# Mutating a minibinder against a DUF2845 protein

The target was the DUF2845 domain-containing protein from Thalassotalea euphylliae.

Target sequence: MLLKYLLTMILSAMASLPLLAMERDRSSVRCDGGHIRHGMDKYQVIGRCGNPRAQETISGDDQVKIDRLVYKFKQSPKAPLIIFTFRGGKLANITESR

Starting binder: DIQEIIFSYFFILAENERQLAAARRRLEGAPDGDEEVFGRVEFLEDTLAELDDLQPYIQVLIIIYLHN

Co-folded model of the target and the binder:
């Protein structure tokens, strides 16, 4: 009884995890000009990491501007992309994407 | 054996997550120059990324275990 319940819980958790294998949140990134952490503005990130590979500004009906900066720090085909997402001019999320 | 591999994976994953939560709290209070605190978070997040890369293989092992 208890083992069957535990296996069911493990299976349910694993069914939800495939999405996480493609993207993962980070708390910081090491750049030549210093570490990147939540709360930095876009200028600070560019100043520490250099020019992004791509950038995107999203303007919707809401009051909050969303900016994304995309970096690839390693040139190997398997190296992840690092995506900085800014909300209202402040870094809200760092995403490692494969 | 397959069961030991599966349980070891989830044990290591859980311990890494616990240590990462603590390291992230320390990072919130740390100055920008605290290389030890930033390095600890970086190591744990890199380890977690490696564990995530292994997840599809662990899923295959679980399917084999449950069907045998």
């Amino acid at each position: 009884m208890l083992l069957k319940y535990l296996l069911t819980m493990i299976l349910s958790a694993m069914a939800s995890l495939p999405l996480l294998a493609m993207e993962r949140d980070r708390s910081s990134v090491r750049c030549d000009g210093g570490h990147i952490r939540h709360g930095m503005d876009k200028y600070q990130v560019i100043g520490r990491c250099g020019n992004p590979r791509a950038q995107e500004t999203i303007s919707g009906d809401d009051q909050v501007k969303i900016d994304r900066l995309v970096y690839k720090f390693k040139q190997s085909p398997k190296a992840p992309l690092i995506i900085f997402t800014f909300r209202g001019g402040k870094l809200a999320n760092i995403t490692e994407s494969r | 054996d397959i069961q030991e591999i599966i349980f070891s994976y989830f044990f290591i994953l859980a311990e890494n997550e616990r240590q990462l939560a603590a390291a992230r709290r320390r990072l919130e209070g740390a100055p920008d120059g605290d290389e030890e605190v930033f390095g600890r978070v970086e190591f744990l997040e890199d380890t977690l990324a490696e564990l995530d890369d292994l997840q599809p293989y662990i899923q295959v092992l679980i399917i084999i275990y449950l069907h045998n």

All structures and binding outcomes here were predicted by computation, and none was measured.

## Glu17Gly and Phe38Gln

Glu17Gly with Phe38Gln made the modelled interaction much weaker. Phe38, in the binder's second helix, had rested against target Ser28, His35 and Arg37, whereas glutamine kept only His35. Position 17, in the first helix, lost a marginal contact. The binder moved and gave up salt bridges to target Arg30 and Arg37, suggesting that the ring had helped to seat it.

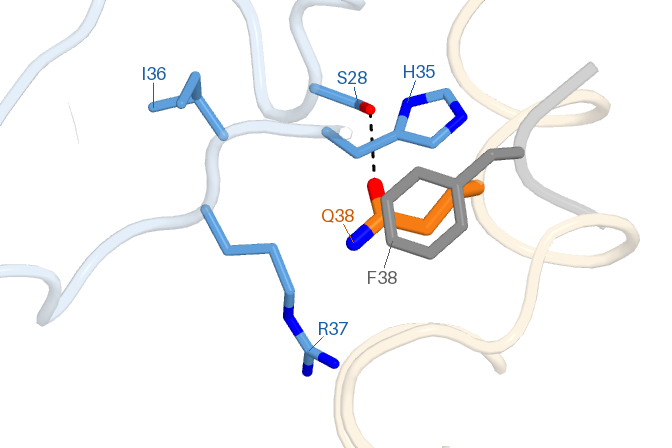
Phe38Gln beside target Ser28, His35, Ile36 and Arg37, with the old side chain gray, the new one orange and target residues blue. In every panel, a dashed line is a polar contact in that particular model; the text follows the consensus of the predictions, so the two can differ.

## Leu27Ala and Asp46Phe

The modelled interface deteriorated sharply with Leu27Ala and Asp46Phe, leaving no reliable placement for the binder. Leu27, in the first helix, had touched target Ser27 and made a backbone hydrogen bond to Arg37. Asp46, in the second, had paired with target Arg26, a salt bridge that phenylalanine cannot form.

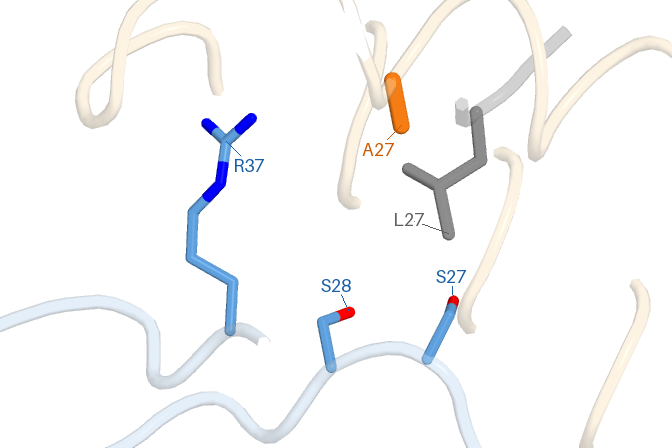
Leu27Ala with target Ser27, Ser28 and Arg37.

## Phe38Met and Glu45Ile

Combining Phe38Met and Glu45Ile greatly weakened the modelled interaction, and the binding arrangement became uncertain. Glu45, in the second helix, had formed a salt bridge with target Arg26 and hydrogen bonds with Ser27. Isoleucine's side chain can supply neither, and methionine lacks the flat face of Phe38.

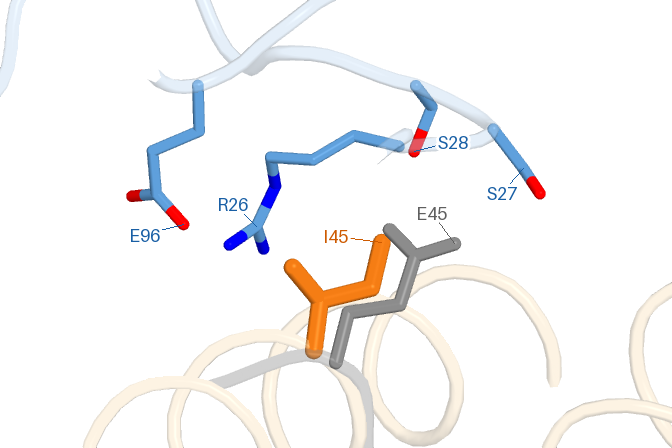
Glu45Ile, overlaid on the earlier design's pose, with target Arg26, Ser27, Ser28 and Glu96.

## Phe38Thr and Ile58Trp

With Phe38Thr and Ile58Trp, the modelled interaction was far weaker and no dependable complex emerged. Binder Ile58 had made no lasting target contact, so the likelier cause was threonine's inability to cover the patch under Phe38.

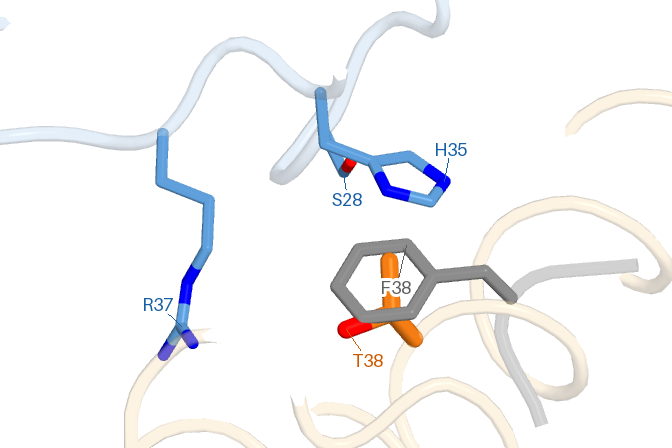
Phe38Thr with target Ser28, His35 and Arg37.

## Asp32Trp, Glu42Gln and Asp46Trp

Asp32Trp, Glu42Gln and Asp46Trp caused a large deterioration in the modelled interface, and the binder could not be positioned with confidence. Its loop residue Asp32 had paired with target Arg37 and Arg48, Glu42 with Arg30, and Asp46 with Arg26. Neutralizing them together probably removed too much attraction to this arginine-rich surface.

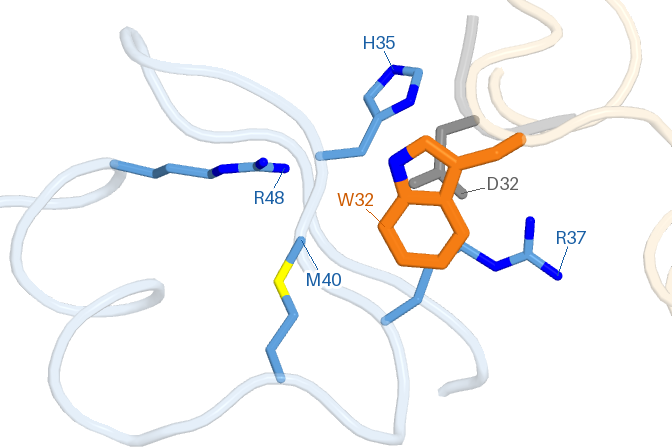
Asp32Trp with target His35, Arg37, Met40 and Arg48.

## Arg24His and Leu27Asn

The modelled interaction became much weaker under Arg24His and Leu27Asn, with no trustworthy binding geometry. Both first-helix residues had met target Ser27, the arginine through a hydrogen bond and the leucine through packing. Histidine's shorter reach or asparagine's polarity may have spoiled that fit.

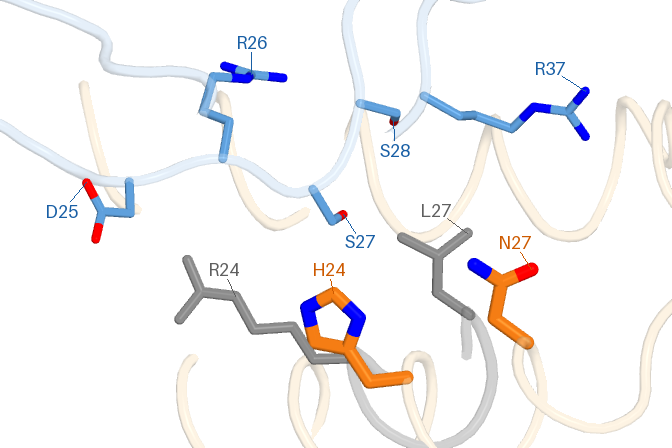
Leu27Asn and Arg24His with target Asp25, Arg26, Ser27, Ser28 and Arg37.

## Ala30Trp and Phe38His

For Ala30Trp with Phe38His, the modelled interface deteriorated. Histidine still lay against target His35 and Arg37 and hydrogen-bonded to Ser28, so a flat ring apparently preserved much of phenylalanine's role. However, the backbone hydrogen bonds from binder positions 27 and 30 to target Arg37 disappeared, perhaps because tryptophan disturbed the loop.

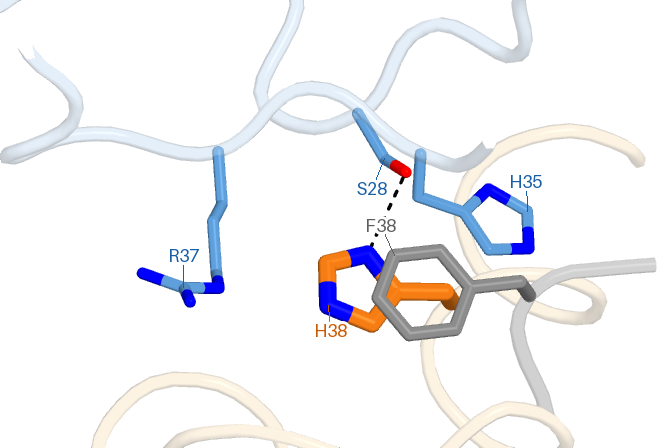
Phe38His with target Ser28, His35 and Arg37.

## Leu27His, Glu35Asp and Ala49Phe

Leu27His, Glu35Asp and Ala49Phe together left the modelled interaction far weaker. His27 kept leucine's contacts, and Phe49 pressed against target Arg24, Glu96 and Arg98, which alanine had only grazed. Binder Glu35, early in the second helix, had engaged target Arg30 and His35, but aspartate held neither here. The added bulk at 49 evidently did not compensate, and may have suited its charged surroundings poorly.

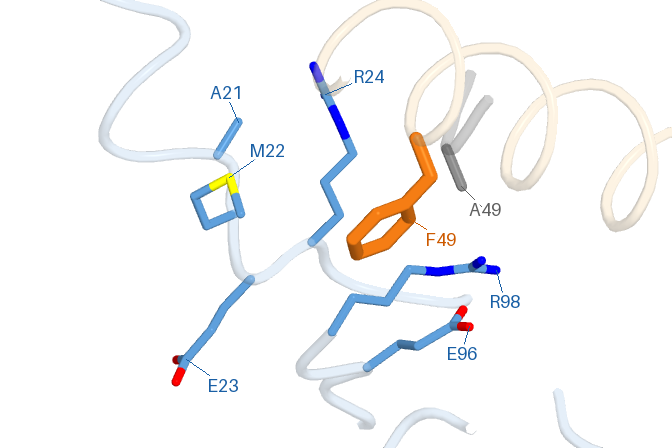
Ala49Phe with target Ala21, Met22, Glu23, Arg24, Glu96 and Arg98.

## Glu17Gln, Leu48Gln and Asp53Glu

Glu17Gln, Leu48Gln and Asp53Glu strengthened the modelled interaction, and this mutant became the best design so far. Local contacts did not explain it: positions 17 and 48 loosened their contact with target Arg24, and 53 lost its salt bridge to Arg98. Farther along, binder Gln55, Ile62 and Ile63 gained packing against target Met14, Leu7 and Leu11, respectively, which may have outweighed those losses.

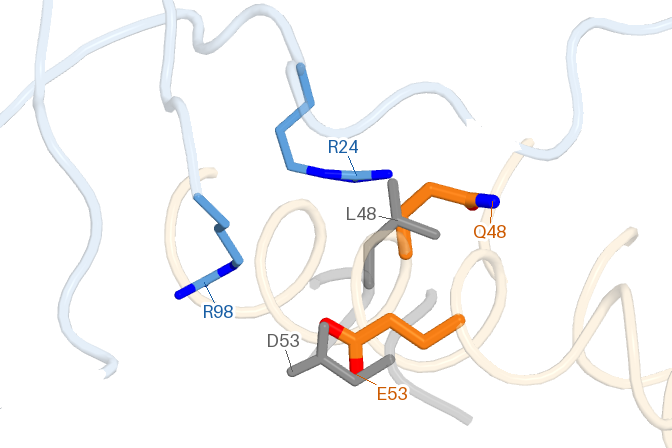
Asp53Glu and Leu48Gln with target Arg24 and Arg98.

## Pro31Lys and Phe38Val

Added to that design, Pro31Lys and Phe38Val made the modelled interface deteriorate severely, with no credible docking. Binder Pro31 had brushed target Arg37, which could repel a lysine, while valine was probably too small to replace the ring at 38.

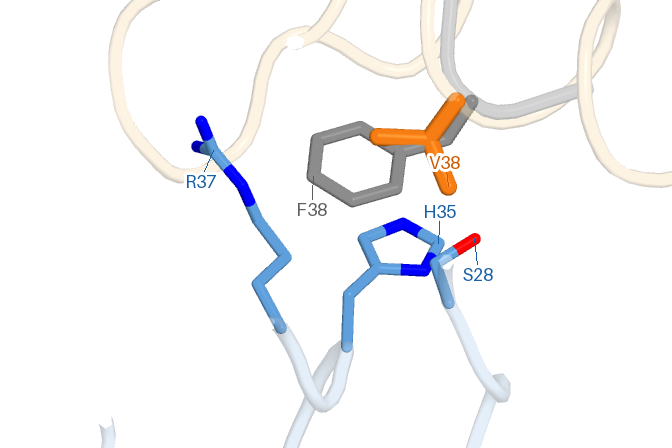
Phe38Val with target Ser28, His35 and Arg37.

## Glu35Tyr and Leu66Glu

A weaker modelled interaction followed Glu35Tyr and Leu66Glu. Tyrosine lost the links to target Arg30 and His35. Near the binder's C-terminus, Leu66 had lain against target Lys4 and Leu7, but glutamate did not, plausibly because a charge suits a leucine neighbor poorly. The binder also shifted, losing packing against target Ile10 and Met14.

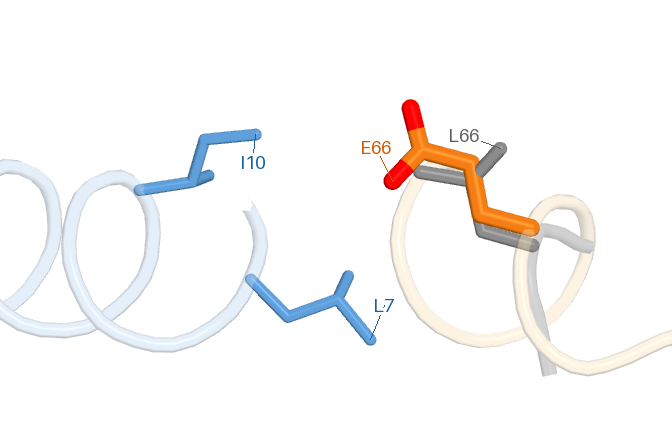
Leu66Glu with target Leu7 and Ile10, the old binder superposed on the new pose.

## Leu13Arg, Leu27Tyr and Arg40Leu

The modelled interface deteriorated greatly with Leu13Arg, Leu27Tyr and Arg40Leu. Tyr27 actually added hydrogen bonds to target Ser27 and Arg37, while binder positions 13 and 40 had no persistent target contact before or after. Packing against target Leu7, Ile10 and Met14 diminished, so distant losses may have overridden the local gain.

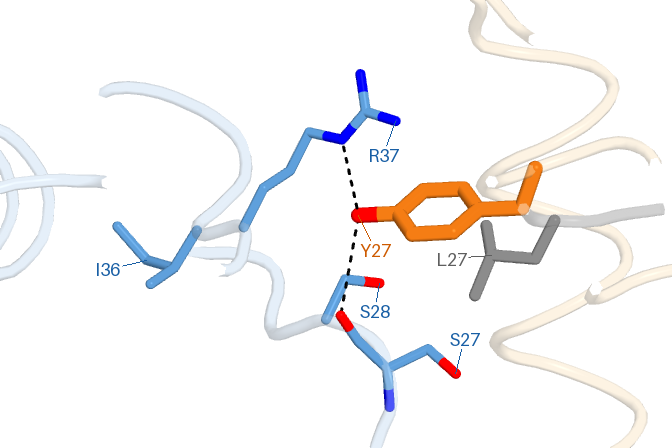
Leu27Tyr with target Ser27, Ser28, Ile36 and Arg37.

## Pro31Gly and Asp46Asn

Pro31Gly and Asp46Asn improved the modelled interface, and both were carried forward. Gly31 skimmed target Arg37 as proline had, Asn46 exchanged the salt bridge with target Arg26 for a hydrogen bond, and binder Leu27 lost its packing against target Ser27. These contacts did not account for the gain, though glycine may have let the loop settle more easily.

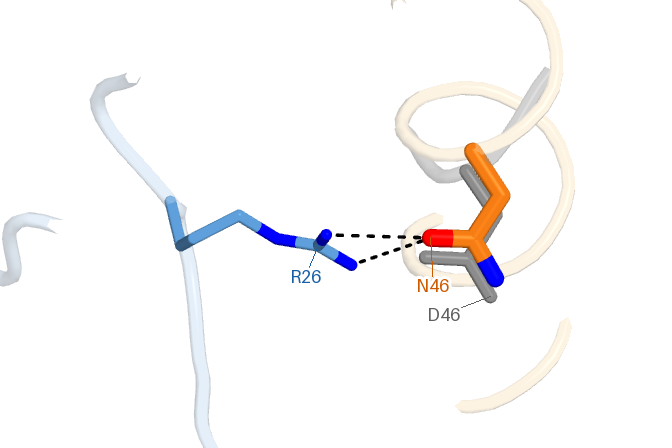
Asp46Asn with target Arg26.

## Glu35Asp and Tyr57Arg

The modelled interaction was essentially unchanged by Glu35Asp and Tyr57Arg, so neither was retained. The shorter Asp35 kept the hydrogen bond to target His35 but lost the salt bridge to Arg30, which therefore seemed dispensable here. Binder position 57 made no consistent contact in either form.

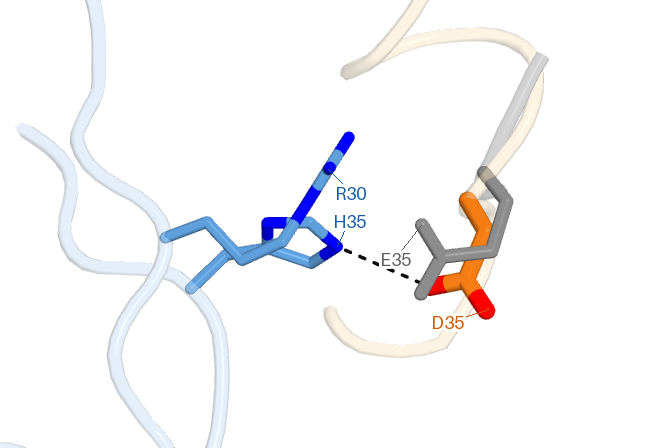
Glu35Asp with target Arg30 and His35.

## Ala22Glu and Gln55Asn

Ala22Glu with Gln55Asn left the modelled interface about as good as before, and the pair was not adopted. Binder position 22 stayed out of regular contact, while Asn55 gave up target Met14 and only grazed Ala15 and Ser16. As the binder moved, its Phe10 traded target Ile10 and Met14 for Leu11 and Ala15, possibly an even exchange.

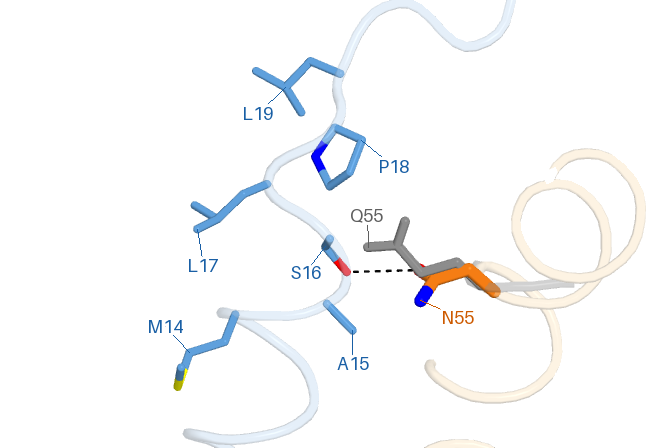
Gln55Asn with target Met14, Ala15, Ser16, Leu17, Pro18 and Leu19.

## Glu35Asp and Glu53Val

With Glu35Asp and Glu53Val, the modelled interaction grew stronger, and both were kept. Asp35 again held only target His35, and Val53 lost a faint contact with target Leu20. The binder repositioned, shedding packing against target Leu3, Ile10 and Met14, but its Glu42 gained a salt bridge to target Arg26, and its Glu45 backbone and Asn46 hydrogen-bonded to target Arg24. Since Glu35Asp had brought no gain in other combinations, valine or the pairing may have been responsible.

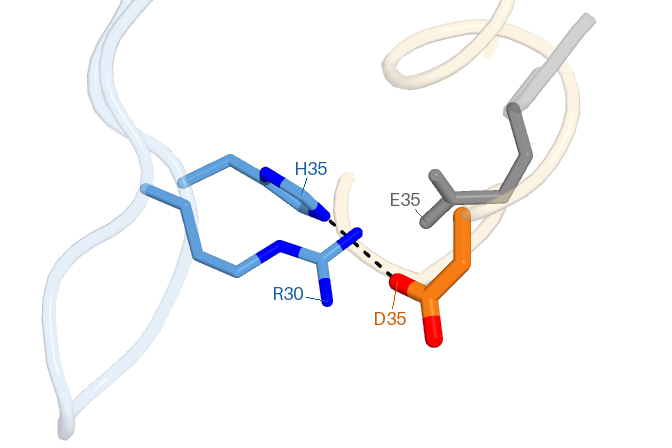
Glu35Asp with target Arg30 and His35.

## The final design and what the target wants

That last mutant was the best overall, with a confidently modelled interface and far stronger predicted binding than the starting design. It carried Glu17Gln, Pro31Gly, Glu35Asp, Asp46Asn, Leu48Gln and Asp53Val.

Final binder: DIQEIIFSYFFILAENQRQLAAARRRLEGAGDGDDEVFGRVEFLENTQAELDVLQPYIQVLIIIYLHN

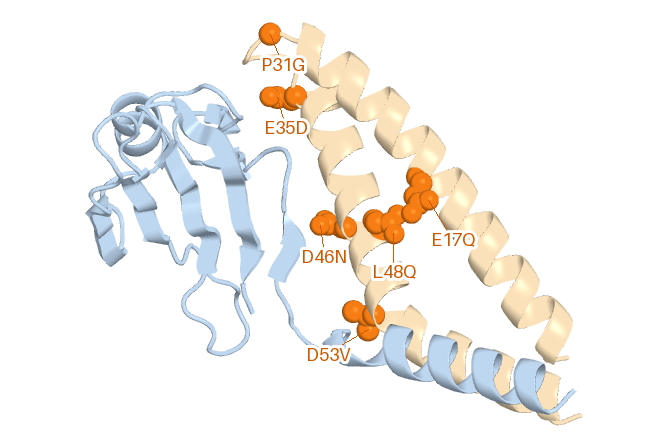
The final complex, with the target pale blue, the binder pale orange and side chains that differ from the start as orange spheres.

The predictions favored phenylalanine at binder position 38, covering target Ser28, His35 and Arg37. Every mutant that replaced it fared worse, although each carried another mutation too. They also favored keeping binder Arg24 for its hydrogen bond to target Ser27, and Leu27 and Ala30, whose backbones held target Arg37.

Around this core, the preferred binder side chains were acidic: Asp32 for target Arg37 and Arg48, Glu42 for Arg26, Glu45 for Ser27 and Asp35 for His35. Not every salt bridge was needed, as neutral Asn46 served against target Arg24 and position 53 accepted valine. Packing against the target's hydrophobic N-terminal stretch was more changeable, ending with binder Pro56 on Leu19 and Ile63 on Ser12.

The predictions argued against combinations that stripped several acids at once or placed bulky aromatics at binder positions 30, 32, 35, 46 or 49, even when those added contacts.